# Reading a nanobody interface, edit by edit

Our target is a C_GCAxxG_C_C family redox protein from Bacillota.

Target sequence: MENTTRAEQAVEYKRKCNCAQAVLLAFAPELGKSKEELMAVSSGFGSGMGGMEGTCGAFCGAVMALGMLNKSDKPSKMIAKDMMQEFKEMSGATICGDLKGIKTGKMLCSCDDCVRHGVEVLEKRLAEL

Starting nanobody, with residues numbered sequentially along each chain: EVQLLESGGGEVQPGGSLRLSCAASGFTVSDDWMHWYRQAPGKQREWVSTIDYDGFTLYAESVKGRFTISRDNAKNTLYLQMSSLRAEDTAVYYCARSSNSGPPERVWGQGTLVTVKP

Structure prediction before any mutation:
């Protein structure tokens, strides 16, 4: 029996691409964009935008997908704000280096779990729209 | 069982070079985030360098241009090539692993002492 969630599909994509790419590709059926376009637009977001100082790539991928999928009257930034709060509660932080515990020595959230959380917070908001 | 074993520390003159090794077992170094940290006497442990699962490398500002992190996937080993060593680099050096896919548990090695003589 196979019952693969979108979150687990994203984790599988992450084996071959960065966290932002993985989350975005998991929503590709709904986005109607080519894999090449999705990979390109999200390519710079891995590893906290290459320096671990940026926002988690998995969350950034979710926000990119949100922007393309939001057909409601609510501004995407308002939805993203709520998503970021929830992502932080689930993952422990928002910045890549903080999630990996670079300064503290204590990792808060693995990359695979950050990918799961990014997919899950987006799915929740989309179901409410 | 995940284990990390550092080696290669020792005494060196200022301006000298050392290569630290971290032999890993129980996981594949290229699947995870691998780090070097150091702790000088009386100081807090500080981050030195990271190599991510894609092989992208990052360095603390204090070592940038002098230290190089790398890995040998065939030997499942992490390296830190240190050059232009200064007295301030004296510390116990630790390698550390952050699992990309598992629980947020961090695994540390035992440490190897680097002494740069004044």
């Amino acid at each position: 029996m196979e019952n693969t969630t979108r979150a687990e599909q994203a984790v599988e994509y992450k084996r071959k691409c960065n966290c932002a790419q993985a989350v975005l590709l998991a929503f590709a059926p709904e986005l109607g964009k080519s894999k090449e376009e999705l990979m390109a637009v999200s390519s710079g977001f891995g590893s906290g935008m290459g320096g671990m100082e940026g926002t988690c790539g998995a969350f950034c991928g979710a926000v990119m997908a949100l922007g393309m999928l939001n057909k409601s009257d609510k501004p995407s930034k308002m939805i993203a704000k709520d998503m970021m709060q929830e992502f932080k509660e689930m993952s422990g932080a928002t910045i890549c280096g903080d999630l990996k515990g670079i300064k503290t020595g204590k990792m808060l959230c693995s990359c695979d779990d950050c990918v799961r959380h990014g997919v899950e917070v987006l799915e929740k908001r989309l179901a409410e729209l | 069982e995940v284990q990390l074993l550092e080696s290669g520390g020792g005494e060196v003159q200022p301006g000298g070079s050392l290569r630290l090794s971290c032999a890993a077992s129980g996981f594949t170094v290229s699947d995870d985030w691998m780090h070097w940290y150091r702790q000088a006497p009386g100081k807090q442990r500080e981050w030195v360098s990271t190599i991510d699962y894609d092989g992208f490398t990052l360095y603390a500002e204090s070592v940038k241009g002098r230290f190089t992190i790398s890995r040998d996937n065939a030997k499942n080993t992490l390296y830190l090539q240190m050059s232009s060593l200064r007295a301030e680099d004296t510390a116990v050096y630790y390698c550390a692993r952050s699992s990309n896919s598992g629980p947020p548990e961090r695994v540390w090695g035992q440490g190897t002492l680097v002494t740069v003589k004044p």

Every structure and binding effect here is computed, and none is measured.

## The CDR2 and CDR3 contacts

We begin with T50->V/D52->N in the binder's CDR2, and the sequence carrying these edits is predicted to bind about as tightly as the start. Binder T50 only grazes target M52 and I102, and valine grazes M52 alone. Asparagine keeps the hydrogen bond that D52 makes to target S47, which suggests that this bond needs no charge. The start remains our best design so far, the incumbent.

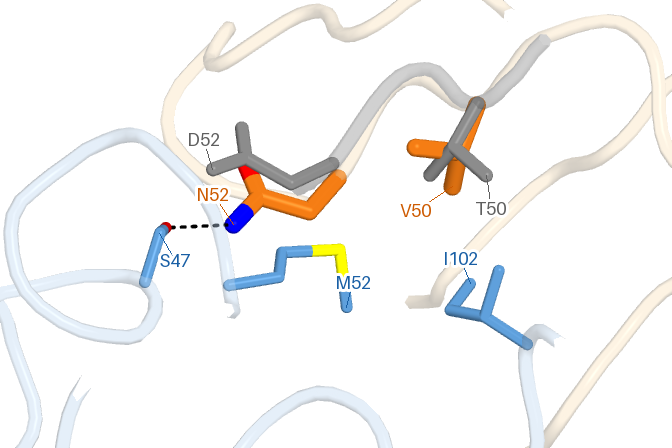
T50->V/D52->N is shown with old side chains in gray, new ones in orange, and target S47, M52 and I102 in blue. Only one of the repeated predictions is pictured each time, with dashes for its possible hydrogen bonds; some don't hold up in repeat predictions, and the text doesn't count them.

Now to CDR3. As far as predicted binding goes, P104->F/R106->S is severely detrimental. In the incumbent, P104 rests against target M107, while R106 hydrogen-bonds to the target backbone at K100 and G105. Serine is probably too short to do that, but the variant cannot be placed reliably on the target, and we cannot blame either edit alone.

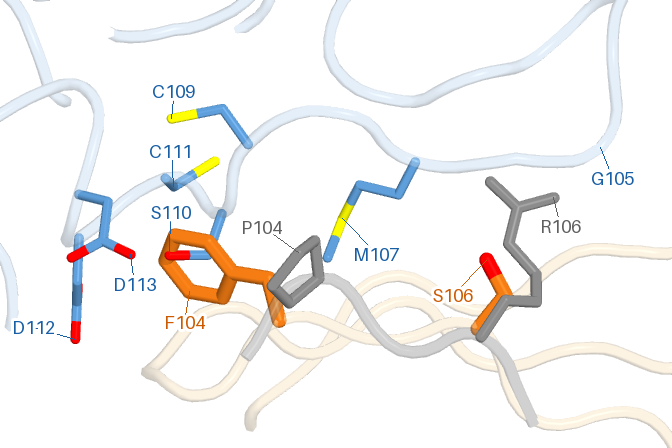
P104->F/R106->S is laid onto the incumbent's pose beside target G105, M107 and C109 through D113.

With D52->Y/P103->F, predicted affinity drops steeply. These edits replace the aspartate that bonds to target S47 and a proline that just brushes target M107. Two aromatic rings may be hard to accommodate, though without a dependable model of the complex that is only a guess.

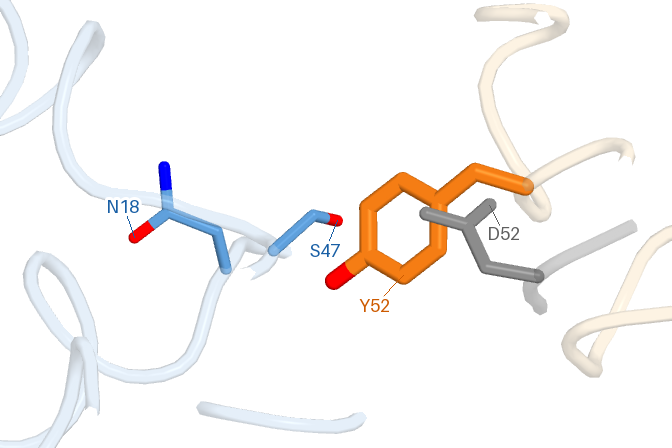
D52->Y appears with target N18 and S47.

Set S99->K/P104->R against the incumbent, and the incumbent has a large advantage in predicted binding. Binder S99 lies at the edge of target M107 and S110, and P104 leans on M107. Both become long and positively charged. Again no trustworthy arrangement emerges, so the contacts cannot tell us why.

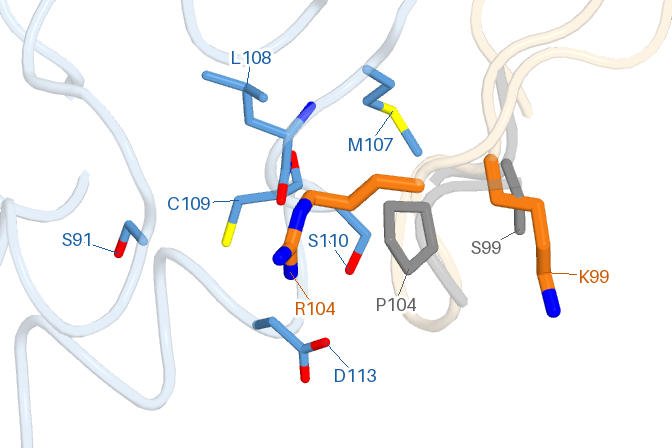
S99->K/P104->R is overlaid on the incumbent's pose near target M107 through S110.

When we apply F56->N in CDR2, binding is expected to strengthen. The phenylalanine lies against target G50, whereas asparagine only skims G50 and S47. Elsewhere, binder R106 gains a hydrogen bond to the backbone of target G101. A small polar group may suit this spot better than a ring, although the local contacts do not explain the gain. We carry F56->N forward.

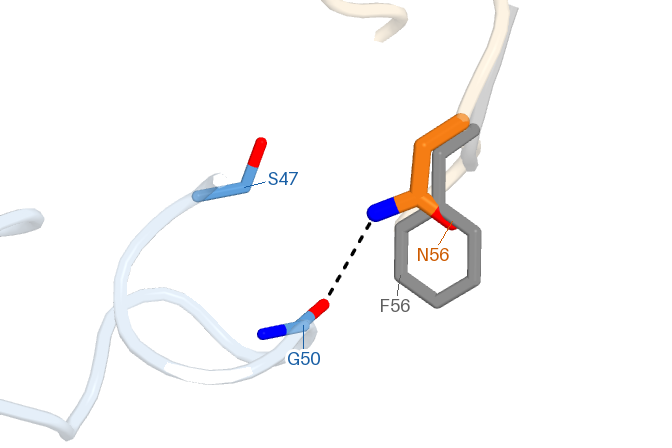
F56->N is shown beside target S47 and G50.

## Around target G105 and M107

The sequence containing R106->F is predicted to bind about as tightly as the new incumbent. Arginine's hydrogen bonds to the target backbone at K100, G101 and G105 disappear, but the ring still covers G105, and binder S98 picks up a bond to the backbone of target K100. Glycine leaves its backbone open to a flat ring, which may help offset the loss. We keep arginine.

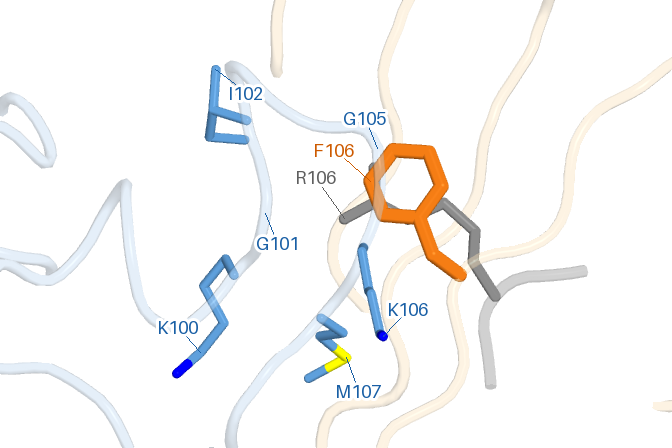
R106->F appears with target K100 through I102 and G105 through M107.

For modelled binding, S98->I is detrimental. Serine makes only glancing contact with target K100 and M107, and isoleucine settles onto M107. But binder Y37 and N100 lose their hydrogen bonds to target G101 and K14, respectively, and binder W108 leaves target G105. The branched side chain may win its own contact by displacing its neighbours.

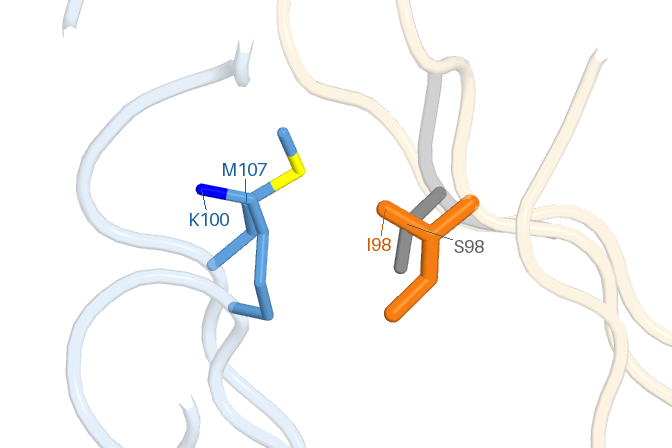
S98->I is shown with target K100 and M107.

## CDR2 opposite target K14

With Y53->D, predicted affinity goes up. Tyrosine lies against K14, on a target helix, and aspartate turns that contact into a salt bridge. Binder N100 gives up its bond to that lysine and gains one to target S110, while binder R106 loses its bond to target G105. Pairing opposite charges plausibly outweighs these losses, and Y53->D joins the incumbent.

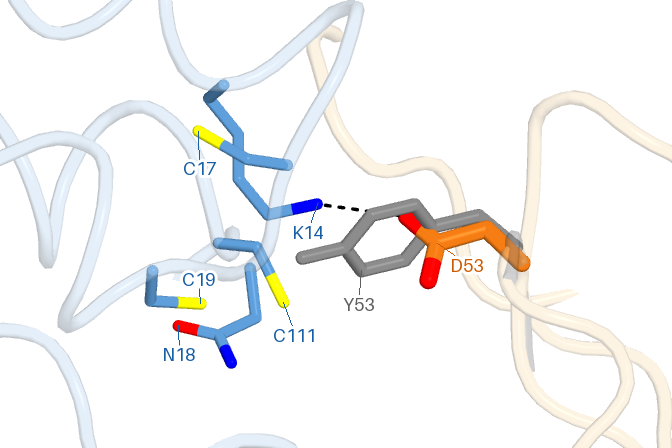
Y53->D appears with target K14, C17 through C19, and C111.

## CDR3 along the target loop

P104->K versus the incumbent is roughly a tie in predicted binding. Lysine keeps proline's contact with target M107, reaches target L108 and hydrogen-bonds to its backbone. Why do added contacts bring no clear gain? Perhaps confining a flexible, charged side chain costs as much as they return. Proline stays.

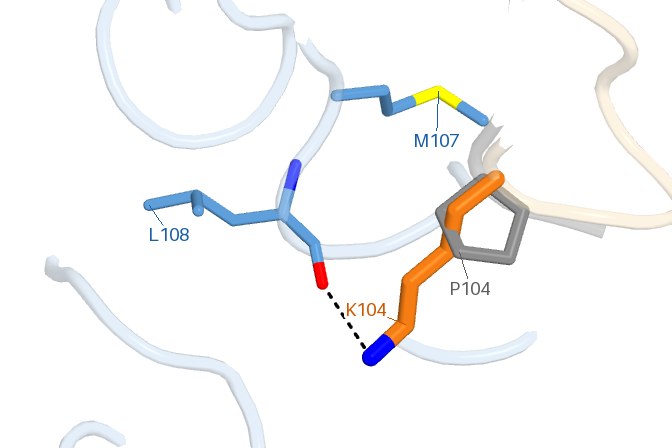
P104->K is shown beside target M107 and L108.

When P104->L/R106->F is applied, the modelled hold on the target strengthens. Leucine spreads across target M107, L108 and C109, and phenylalanine covers target G105 and K106. The main chains also pair, binder L104 with target M107 and binder F106 with target G105. Remember that proline lacks an amide hydrogen and restricts the backbone, so replacing it may permit this pairing. Since R106->F alone is neutral in an earlier background, leucine probably matters, but the two may cooperate. Both go forward.

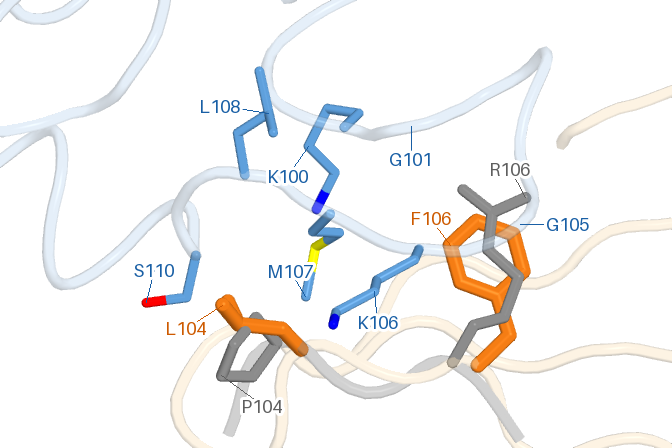
P104->L/R106->F appears with target residues including G105 through L108.

## CDR2 at target S47

The sequence containing D52->K is predicted to bind more loosely. Lysine still hydrogen-bonds to target S47, but binder W33 loses contact with that serine, and binder L58 with target G51. Recall that the variant with asparagine here is tolerated. A short polar side chain seems to fit, whereas lysine's length or charge may disturb its surroundings.

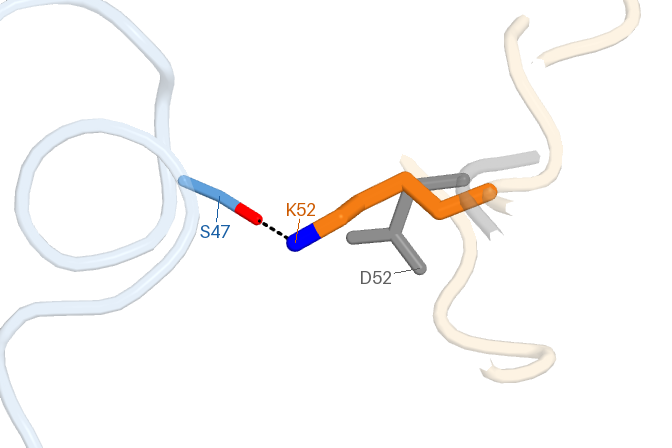
D52->K is shown with target S47.

## CDR3 from target G105 to S110

As for predicted binding, L104->W is strongly detrimental. The main-chain bond to target M107 survives, but where leucine nestles against target M107, L108 and C109, tryptophan rests on L108 alone. Both are hydrophobic, so the difference is probably shape: a broad, rigid ring may not fit where leucine does.

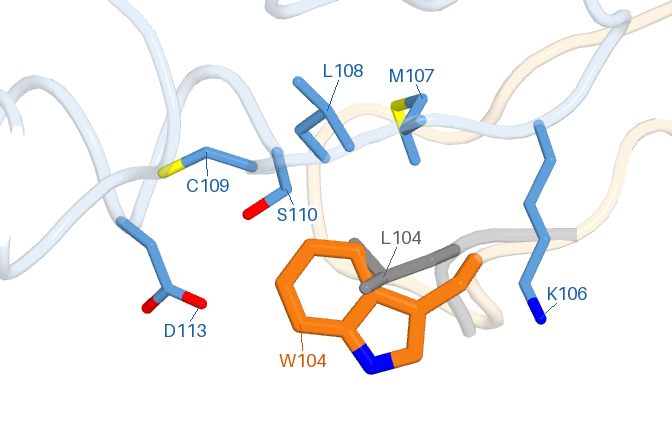
L104->W appears with target K106 through S110 and D113.

With S99->P, computed affinity goes down. Proline sits more closely against target M107 than serine does. However, binder L104 loses its main-chain bond to M107, and binder E105 loses its packing and salt bridge with target K106. A constraint at this point may pull the rest of CDR3 out of alignment.

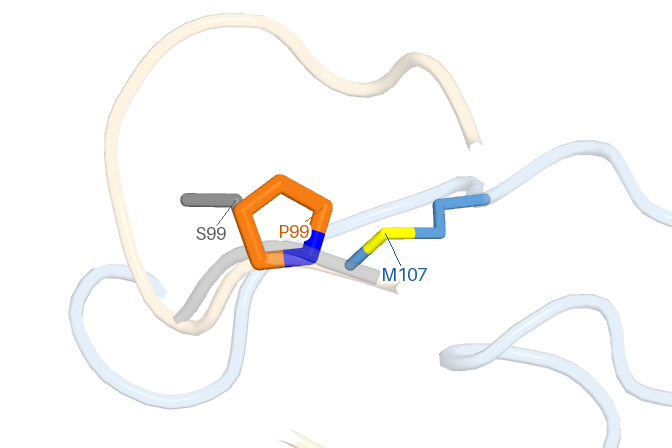
S99->P is shown beside target M107.

Compare L104->D with the incumbent, and predicted binding favors the incumbent by a wide margin. Aspartate still touches target M107, but loses the main-chain bond and the contacts with target L108 and C109. It branches much as leucine does, so the likely trouble is a charge against a largely nonpolar patch.

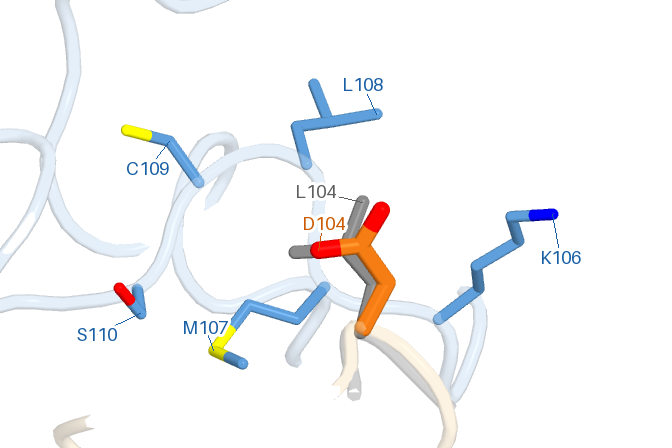
L104->D appears with target K106 through S110.

When we apply F106->E, binding is expected to weaken sharply. Glutamate stays against target G105 but loses the main-chain bond there and the contact with target K106. Binder L104 also loses its bond to target M107. An acid next to backbone carbonyls may unsettle this whole stretch, so phenylalanine stays.

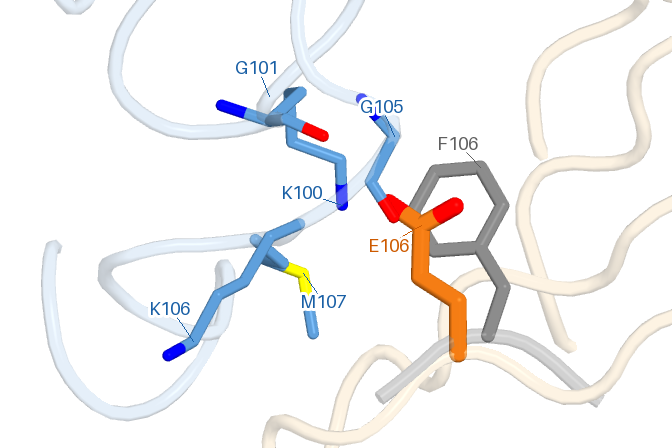
F106->E is shown with target K100, G101 and G105 through M107.

## The interface as a whole

The best design in the series carries Y53->D/F56->N/P104->L/R106->F. It is predicted to bind far better than the start, with a confidently modelled interface.

Its sequence: EVQLLESGGGEVQPGGSLRLSCAASGFTVSDDWMHWYRQAPGKQREWVSTIDDDGNTLYAESVKGRFTISRDNAKNTLYLQMSSLRAEDTAVYYCARSSNSGPLEFVWGQGTLVTVKP

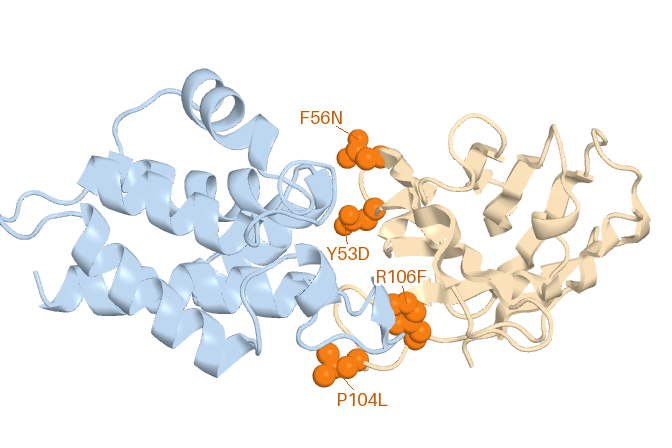
The whole final complex is shown with the target in pale blue, the binder in pale orange and the changed side chains as orange spheres.

So what does this target want? In CDR3, the predictions favor a backbone that pairs with the target loop at G105 and M107. That goes with a medium-sized aliphatic side chain at binder position 104 and an aromatic ring at 106, while binder E105 between them meets target K106. In CDR2, they favor an acid at 53 facing target K14, a short polar residue at 52 for target S47, and asparagine over phenylalanine at 56.

Binder W33, W47 and L58 supply nonpolar contacts around target M52, and binder Y37 and N100 bond to the target backbone, though no trial tests alternatives there.

The predictions argue against tryptophan or aspartate at binder position 104, glutamate at 106 and lysine at 52. They also disfavor isoleucine at 98 and proline at 99, where closer contact with target M107 comes with lost bonds elsewhere.